Side-chain edits in a minibinder against a DUF3783 domain-containing protein

The surface that the binder covers on its target, a DUF3783 domain-containing protein from Selenomonadaceae, runs from a helix bearing leucine and alanine, past basic residues and a short strand, to a region of aromatic and polar side chains. Nothing here is measured in an experiment; all structures and binding effects are computational predictions.

Target sequence: MAKKAERVLLYQFPSKHLPAAEEALRTLGIRVELLPADAWREKIGYLLGLKGYRPAVPTDGVHFDFPHEVMLLENIKGKRLAKVLAALADAGVPRISYKSSVTPYNTLWTLRYLCEHMAHEHGAAAAAQADE

Starting binder, 64 residues: DSEIDRDELEILMREIIHIFQFLIILFRNGGDPDFKKIKENVKELMEIIEEYRELRQRLMRRAQ

Predicted structure:
Amino acid sequence: MAKKAERVLLYQFPSKHLPAAEEALRTLGIRVELLPADAWREKIGYLLGLKGYRPAVPTDGVHFDFPHEVMLLENIKGKRLAKVLAALADAGVPRISYKSSVTPYNTLWTLRYLCEHMAHEHGAAAAAQADE
Amino acid sequence: DSEIDRDELEILMREIIHIFQFLIILFRNGGDPDFKKIKENVKELMEIIEEYRELRQRLMRRAQ
Repeated sequence: MAKKAERVLLYQFPSKHLPAAEEALRTLGIRVELLPADAWREKIGYLLGLKGYRPAVPTDGVHFDFPHEVMLLENIKGKRLAKVLAALADAGVPRISYKSSVTPYNTLWTLRYLCEHMAHEHGAAAAAQADE
Repeated sequence: DSEIDRDELEILMREIIHIFQFLIILFRNGGDPDFKKIKENVKELMEIIEEYRELRQRLMRRAQ
């Protein structure tokens, strides 16, 4: 059976960590794509190149400020996922708090919506741990 | 390593949340109720929940 192509999309990684992250992923045979600063406008399906998605209409004067590294993982599961996370750590890449698998369900979301959703999930988890 | 296990767990939890939100939006907006597709999504959700449970159990054993 042909394996599904593994891909990682990186958004807003600082330039000092980006080469190490790219090299670690490429050494594992994973396709790496760097998302532009304005990618937050686009649906994830468009960013992946899926058919039927159109580019977002430009929105003058609108800015999205999400000052965190974001990583999307396509077709990376189980032990392969653990290998990816370990390789990034071994390369000295700081832990990425905002990681999500690409799913058929979130390809309809904009990258902004996904980022905001993950921020709410992250904040809810932190609050729950503090109450313990 | 337990830190890596926690990262995996977080990713699986997000997948679970995303599927639930898809289902909720489908029902709220009067979406097309293709029940065969709904059954397939629920089956996939159950598989991911089981993967989450197995990973969480592994993490709990390491904490002992």

The binder makes most of its contacts through its first helix. Each trial is compared with the parent sequence, the best design up to that point.

The first trial, R14Y, replaces an arginine that hydrogen-bonds to the backbone of target Ser97 and Lys99, lies against Met118 and Glu121, and forms a salt bridge with the latter. With this edit, the binder is predicted to bind less tightly. No reliable pose emerges, so the loss of the arginine's interactions is only a plausible cause.

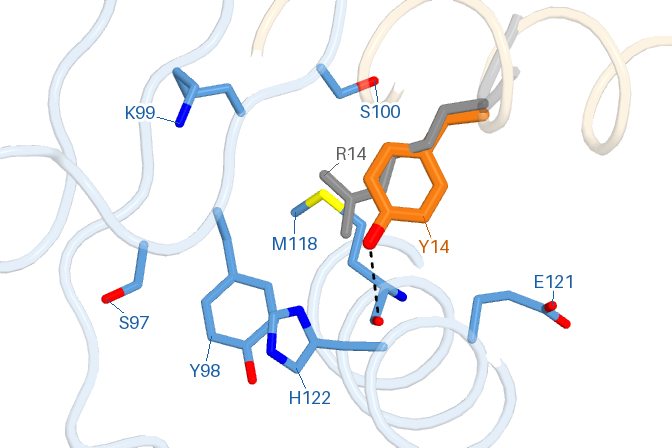
R14Y, with the old side chain gray, the new one orange and target residues, including Lys99, Met118 and Glu121, blue. In every panel, a dashed line is a polar contact in that particular model; the description keeps to bonds found in a majority of the models.

The second trial combines E3R and I19K, at residues that touch target Arg95 and Tyr105, respectively. The pair yields a binder expected to grip less firmly than the parent sequence. Its placement is uncertain. Repulsion from Arg95 or a new charge beside Tyr105 could be responsible, but the edits cannot be separated.

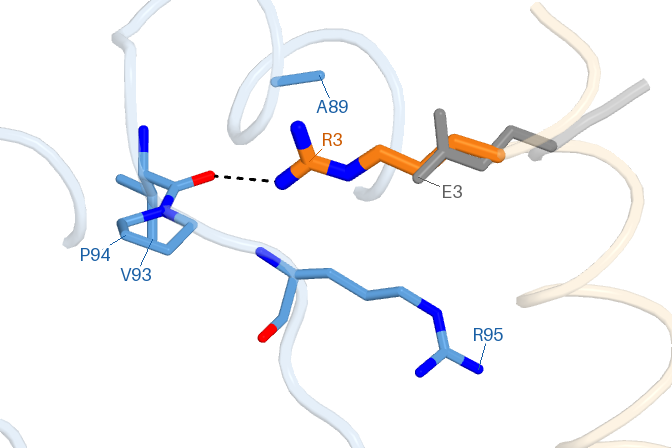
E3R, shown with target Ala89, Val93, Pro94 and Arg95.

I19L alone changes the isoleucine resting on target Tyr105. Once it is made, the modelled interaction is essentially preserved. Leucine finds no lasting contact, which suggests that the original packing contributes little.

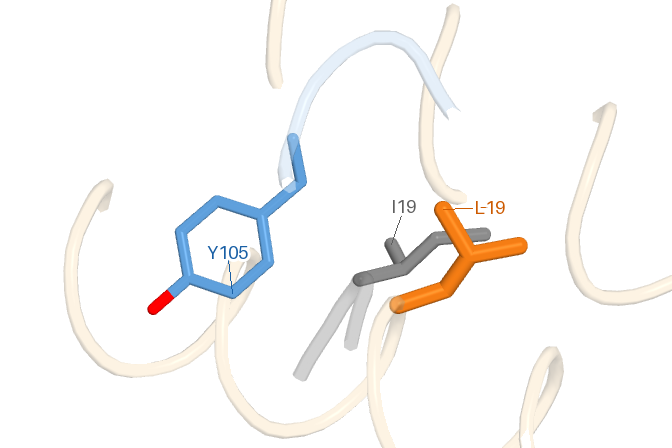
I19L, shown with target Tyr105.

I19T replaces the same isoleucine beside target Tyr105 with a smaller, polar residue. The edit is predicted to leave complex formation largely unaffected. Threonine also has no steady partner, supporting the same inference, and the starting design remains the parent sequence.

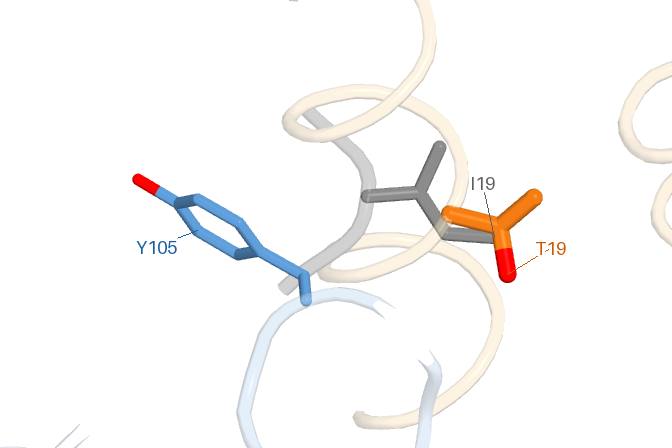
I19T, shown with target Tyr105.

E8R reverses the charge of a glutamate lying against target Leu81 and Ala82. With it, the modelled binder appears to bind about as tightly. Arginine keeps this packing and adds a hydrogen bond to the backbone of target Gly78, while some contacts elsewhere lapse. The sign of the charge seems to matter little, and the edit is not kept.

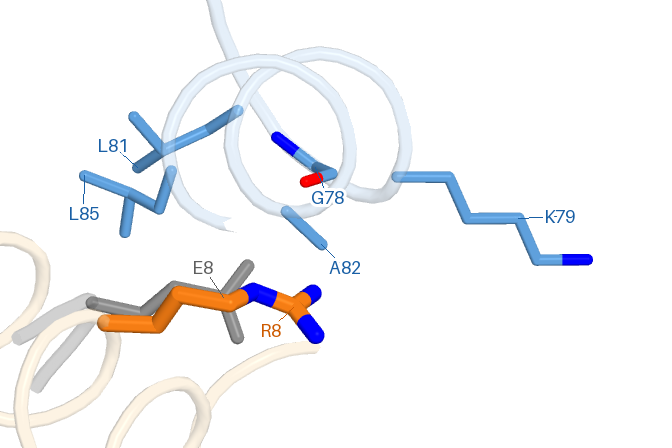
E8R, shown with target Gly78, Leu81 and Ala82.

E51Q neutralizes a glutamate on the binder's second helix that only grazes target Gly78. It yields a binder computed to grip about as firmly as the parent sequence, which stands. Glutamine makes no persistent contact, and binder Gln21 loses its hold on target His117, so neither interaction seems critical.

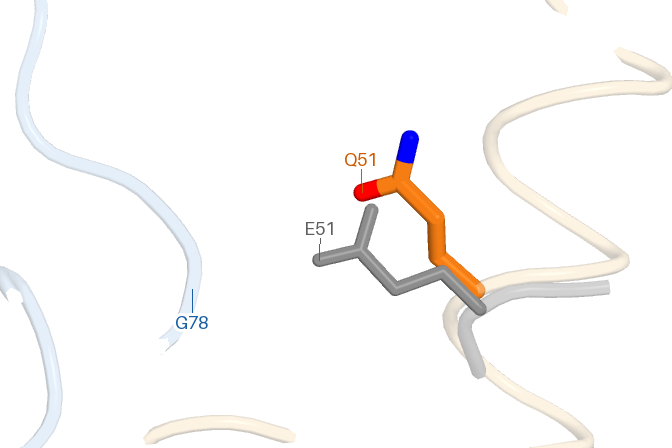
E51Q, shown with target Gly78.

E8V puts a small, branched side chain in place of the glutamate on target Leu81 and Ala82. Once it is made, the predicted interaction is strengthened, and the edit enters the parent sequence. Valine touches the same residues, probably suiting this nonpolar patch because it has no charged group to withdraw from water. Contacts also shift elsewhere: target Arg95 gains a salt bridge with binder Glu3 and loses that with Glu10.

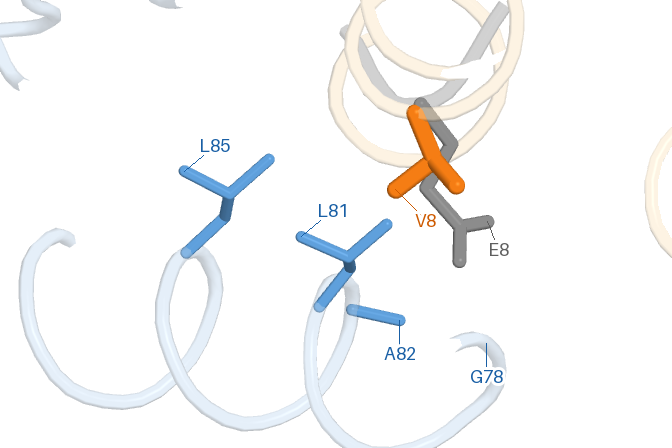
E8V, shown with target Leu81, Ala82 and Leu85.

E3Q removes the charge from the glutamate that now lies against target Arg95 and pairs with it. The edit is predicted to favor complex formation and is carried forward. Glutamine keeps the packing without the salt bridge, and binder His18 loses its hydrogen bond to target Asn106. Exposed salt bridges often contribute little, but these contacts do not explain the gain.

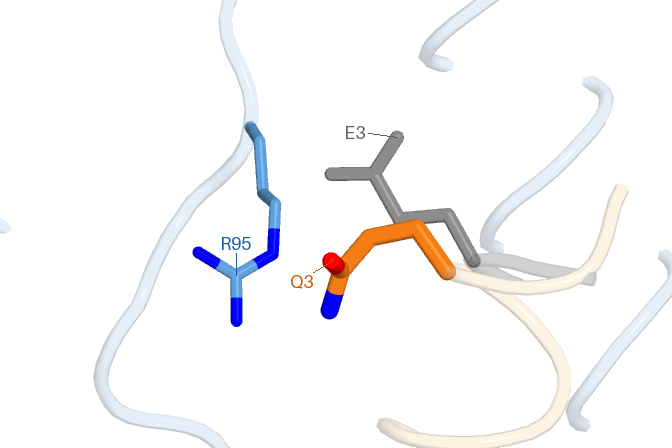
E3Q, shown with target Arg95.

V8Y substitutes an aromatic ring for the valine on target Leu81 and Ala82. With it, the binder is predicted to bind far less tightly. Tyrosine retains those contacts, reaches target Gly78 and hydrogen-bonds to its backbone. Added contacts need not mean a better fit, and the ring may be too bulky to sit comfortably against this helix.

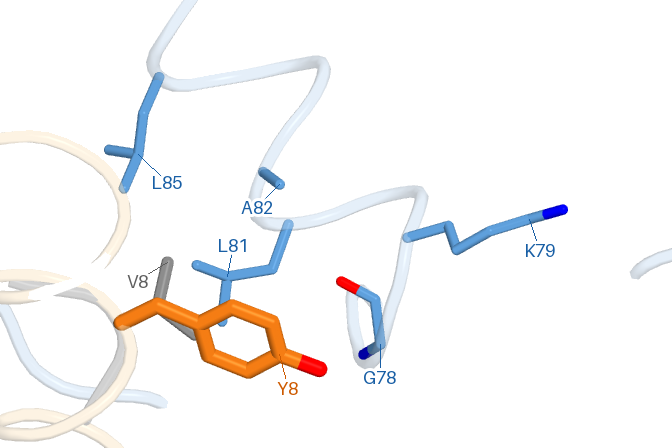
V8Y, shown with target Gly78, Leu81 and Ala82.

R14H replaces the arginine that spans the target's Lys99 backbone, Met118 and Glu121. It yields a binder expected to grip much less firmly than the parent sequence. Histidine makes only a hydrogen bond to Glu121, and is probably too short and polar to reproduce either the arginine's reach or its packing.

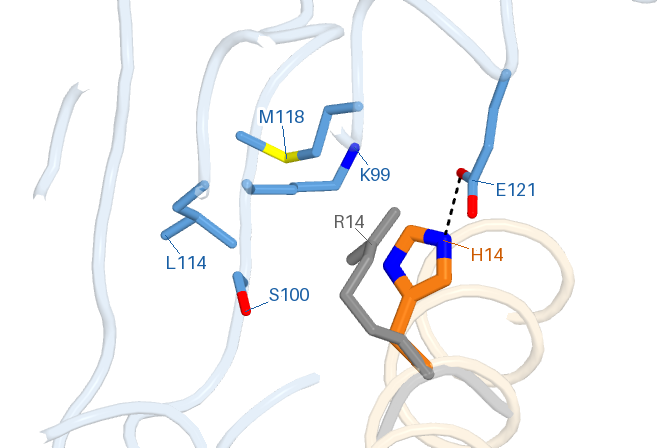
R14H, shown with target Lys99, Met118 and Glu121.

N41K alters a second-helix asparagine that by now just brushes target Pro104. Once it is made, the computed interaction stays much as in the parent sequence, which is retained. Lysine touches Pro104 just as lightly, as befits a position at the rim of the interface.

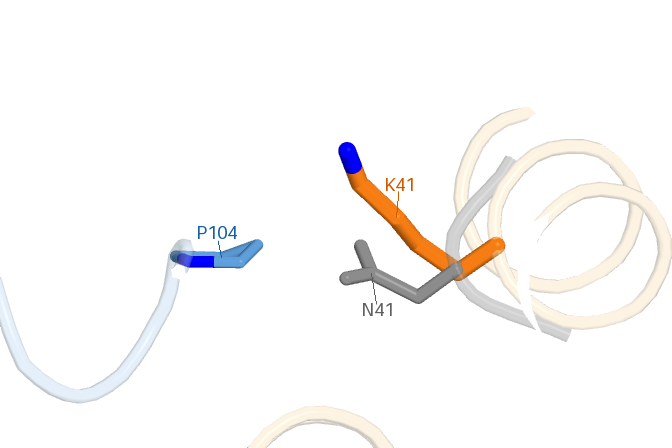
N41K, shown with target Pro104.

The next trial joins R14L, at the arginine engaging target Lys99, Met118 and Glu121, with R58D, at a second-helix residue with no regular partner. Together they are predicted to leave complex formation about unchanged, and neither is kept. Leucine loses the polar bonds but still rests on Met118, Asp58 stays unengaged, and binder Glu15 gains a salt bridge with target Lys77. Packing against Met118, which histidine lacks, may be what counts most, although compensation by R58D or the new salt bridge is possible.

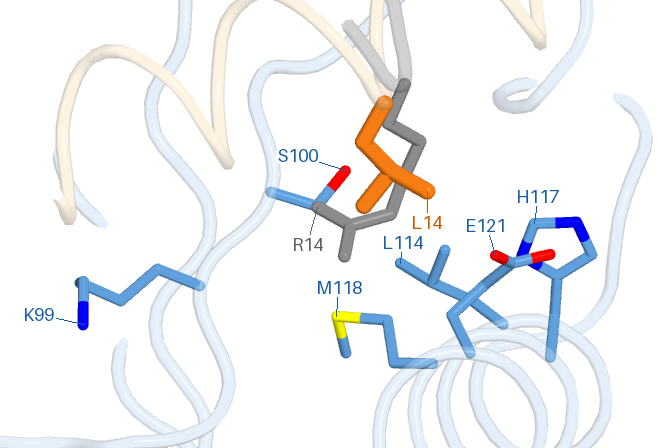
R14L, shown with target Lys99, Met118 and Glu121.

V8F and I17Q change the valine on target Leu81 and Ala82 and an isoleucine that now lacks a steady contact. With both, the modelled binder appears to bind far less tightly. Phenylalanine extends to target Gly78 and Leu85, binder Ile4 loses touch with Ala82, and the new Gln17 skims target Glu121. The resemblance to V8Y suggests crowding by the ring, though I17Q may contribute.

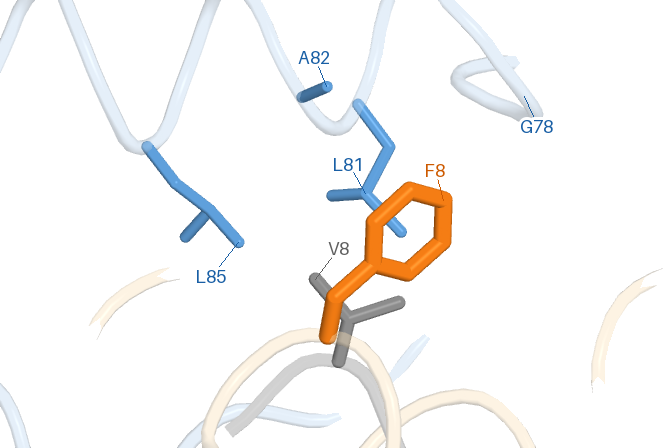
V8F, shown with target Gly78, Leu81, Ala82 and Leu85.

Q21N and E51D each shorten a side chain by one methylene group. In the parent sequence, Gln21 has no stable partner and Glu51 lies against target Gly78. The pair yields a binder predicted to grip more firmly, and both edits are carried forward. Binder Asn21 settles against target Tyr105, while Asp51 scarcely reaches Gly78. The new contact with the ring is a plausible cause, but neither edit is tested alone.

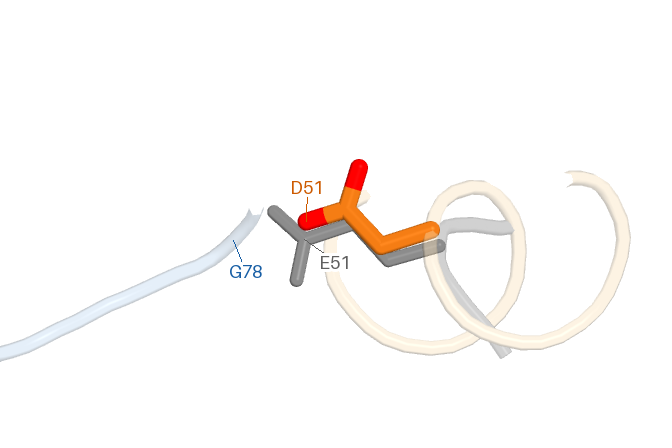
E51D, shown with target Gly78.

L23I exchanges a first-helix leucine, which has no consistent target contact, for its isomer. Once it is made, the predicted interaction is strengthened, and the edit joins the parent sequence. Isoleucine does not engage the target either, so the contacts offer no explanation.

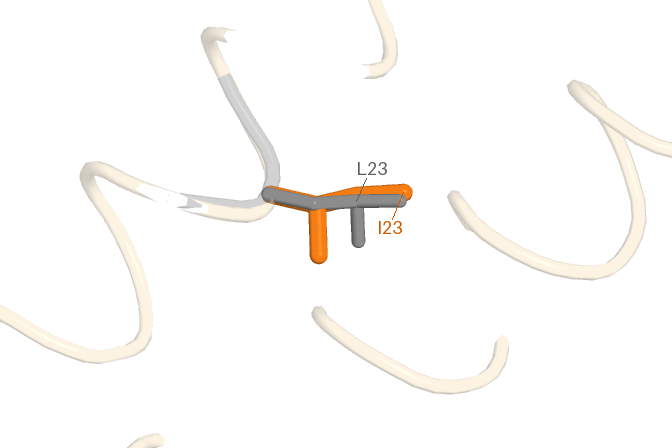
L23I, with no target residue near enough to be drawn.

H18Q is paired with K43R. Binder His18 now hydrogen-bonds to target Thr103 and Asn106 and nestles against them, Tyr105 and Trp109, whereas binder Lys43 has no steady contact. The edits are expected to leave complex formation much the same and are not kept. Glutamine preserves the hydrogen bonds and all the packing except that on Trp109, while Arg43 remains unengaged. Hydrogen bonding may therefore matter more at position 18 than the ring itself.

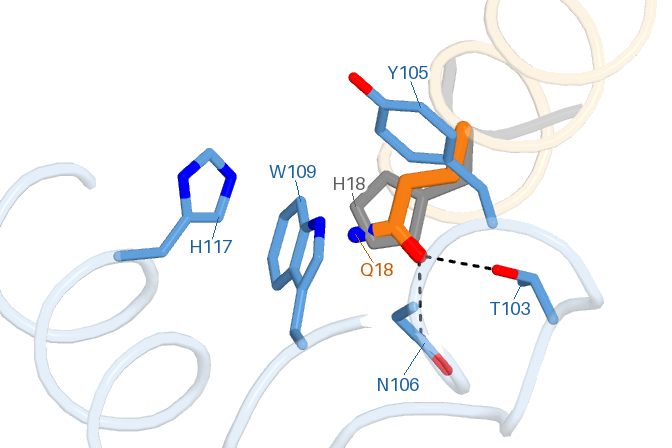
H18Q, shown with target Thr103, Tyr105, Asn106 and Trp109.

The best design overall carries E3Q, E8V, Q21N, L23I and E51D. It is predicted to bind far better than the starting design, and its interface is modelled with confidence.

Final sequence: DSQIDRDVLEILMREIIHIFNFIIILFRNGGDPDFKKIKENVKELMEIIEDYRELRQRLMRRAQ

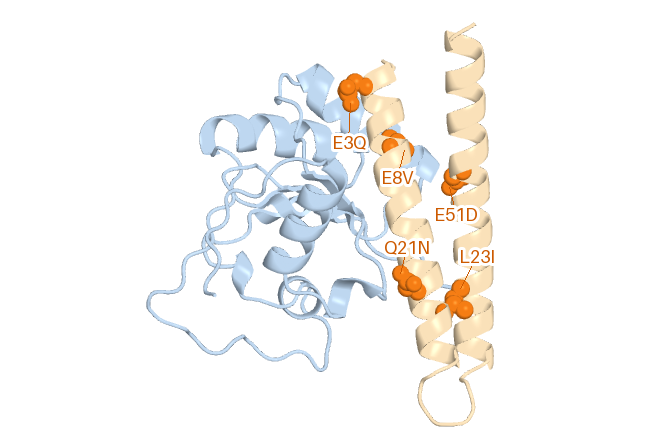
The final complex, with the target pale blue, the binder pale orange and side chains that differ from the start as orange spheres.

On this target, the predictions favor a helix that lays nonpolar Ile4, Val8, Ile11 and Leu12 over the patch formed by target Leu81, Ala82, Leu85 and Ala86. Position 8 does best with a compact hydrophobic side chain, less well with a charged one, and poorly in both designs that place an aromatic ring there. Binder Asp7, never varied, supplies an acid for target Arg95 and Lys99, while neutral glutamine is preferred to glutamate at position 3.

Further along, the predictions favor a residue at position 14 that reaches target Met118, as arginine and possibly leucine can, and argue against histidine or tyrosine. Position 18 appears suited to a hydrogen-bonding partner for target Thr103 and Asn106, and binder Asn21, Phe22 and Ile25 cover target Tyr105. Position 19 tolerates leucine or threonine, but placing positive charges at both 3 and 19 is best avoided.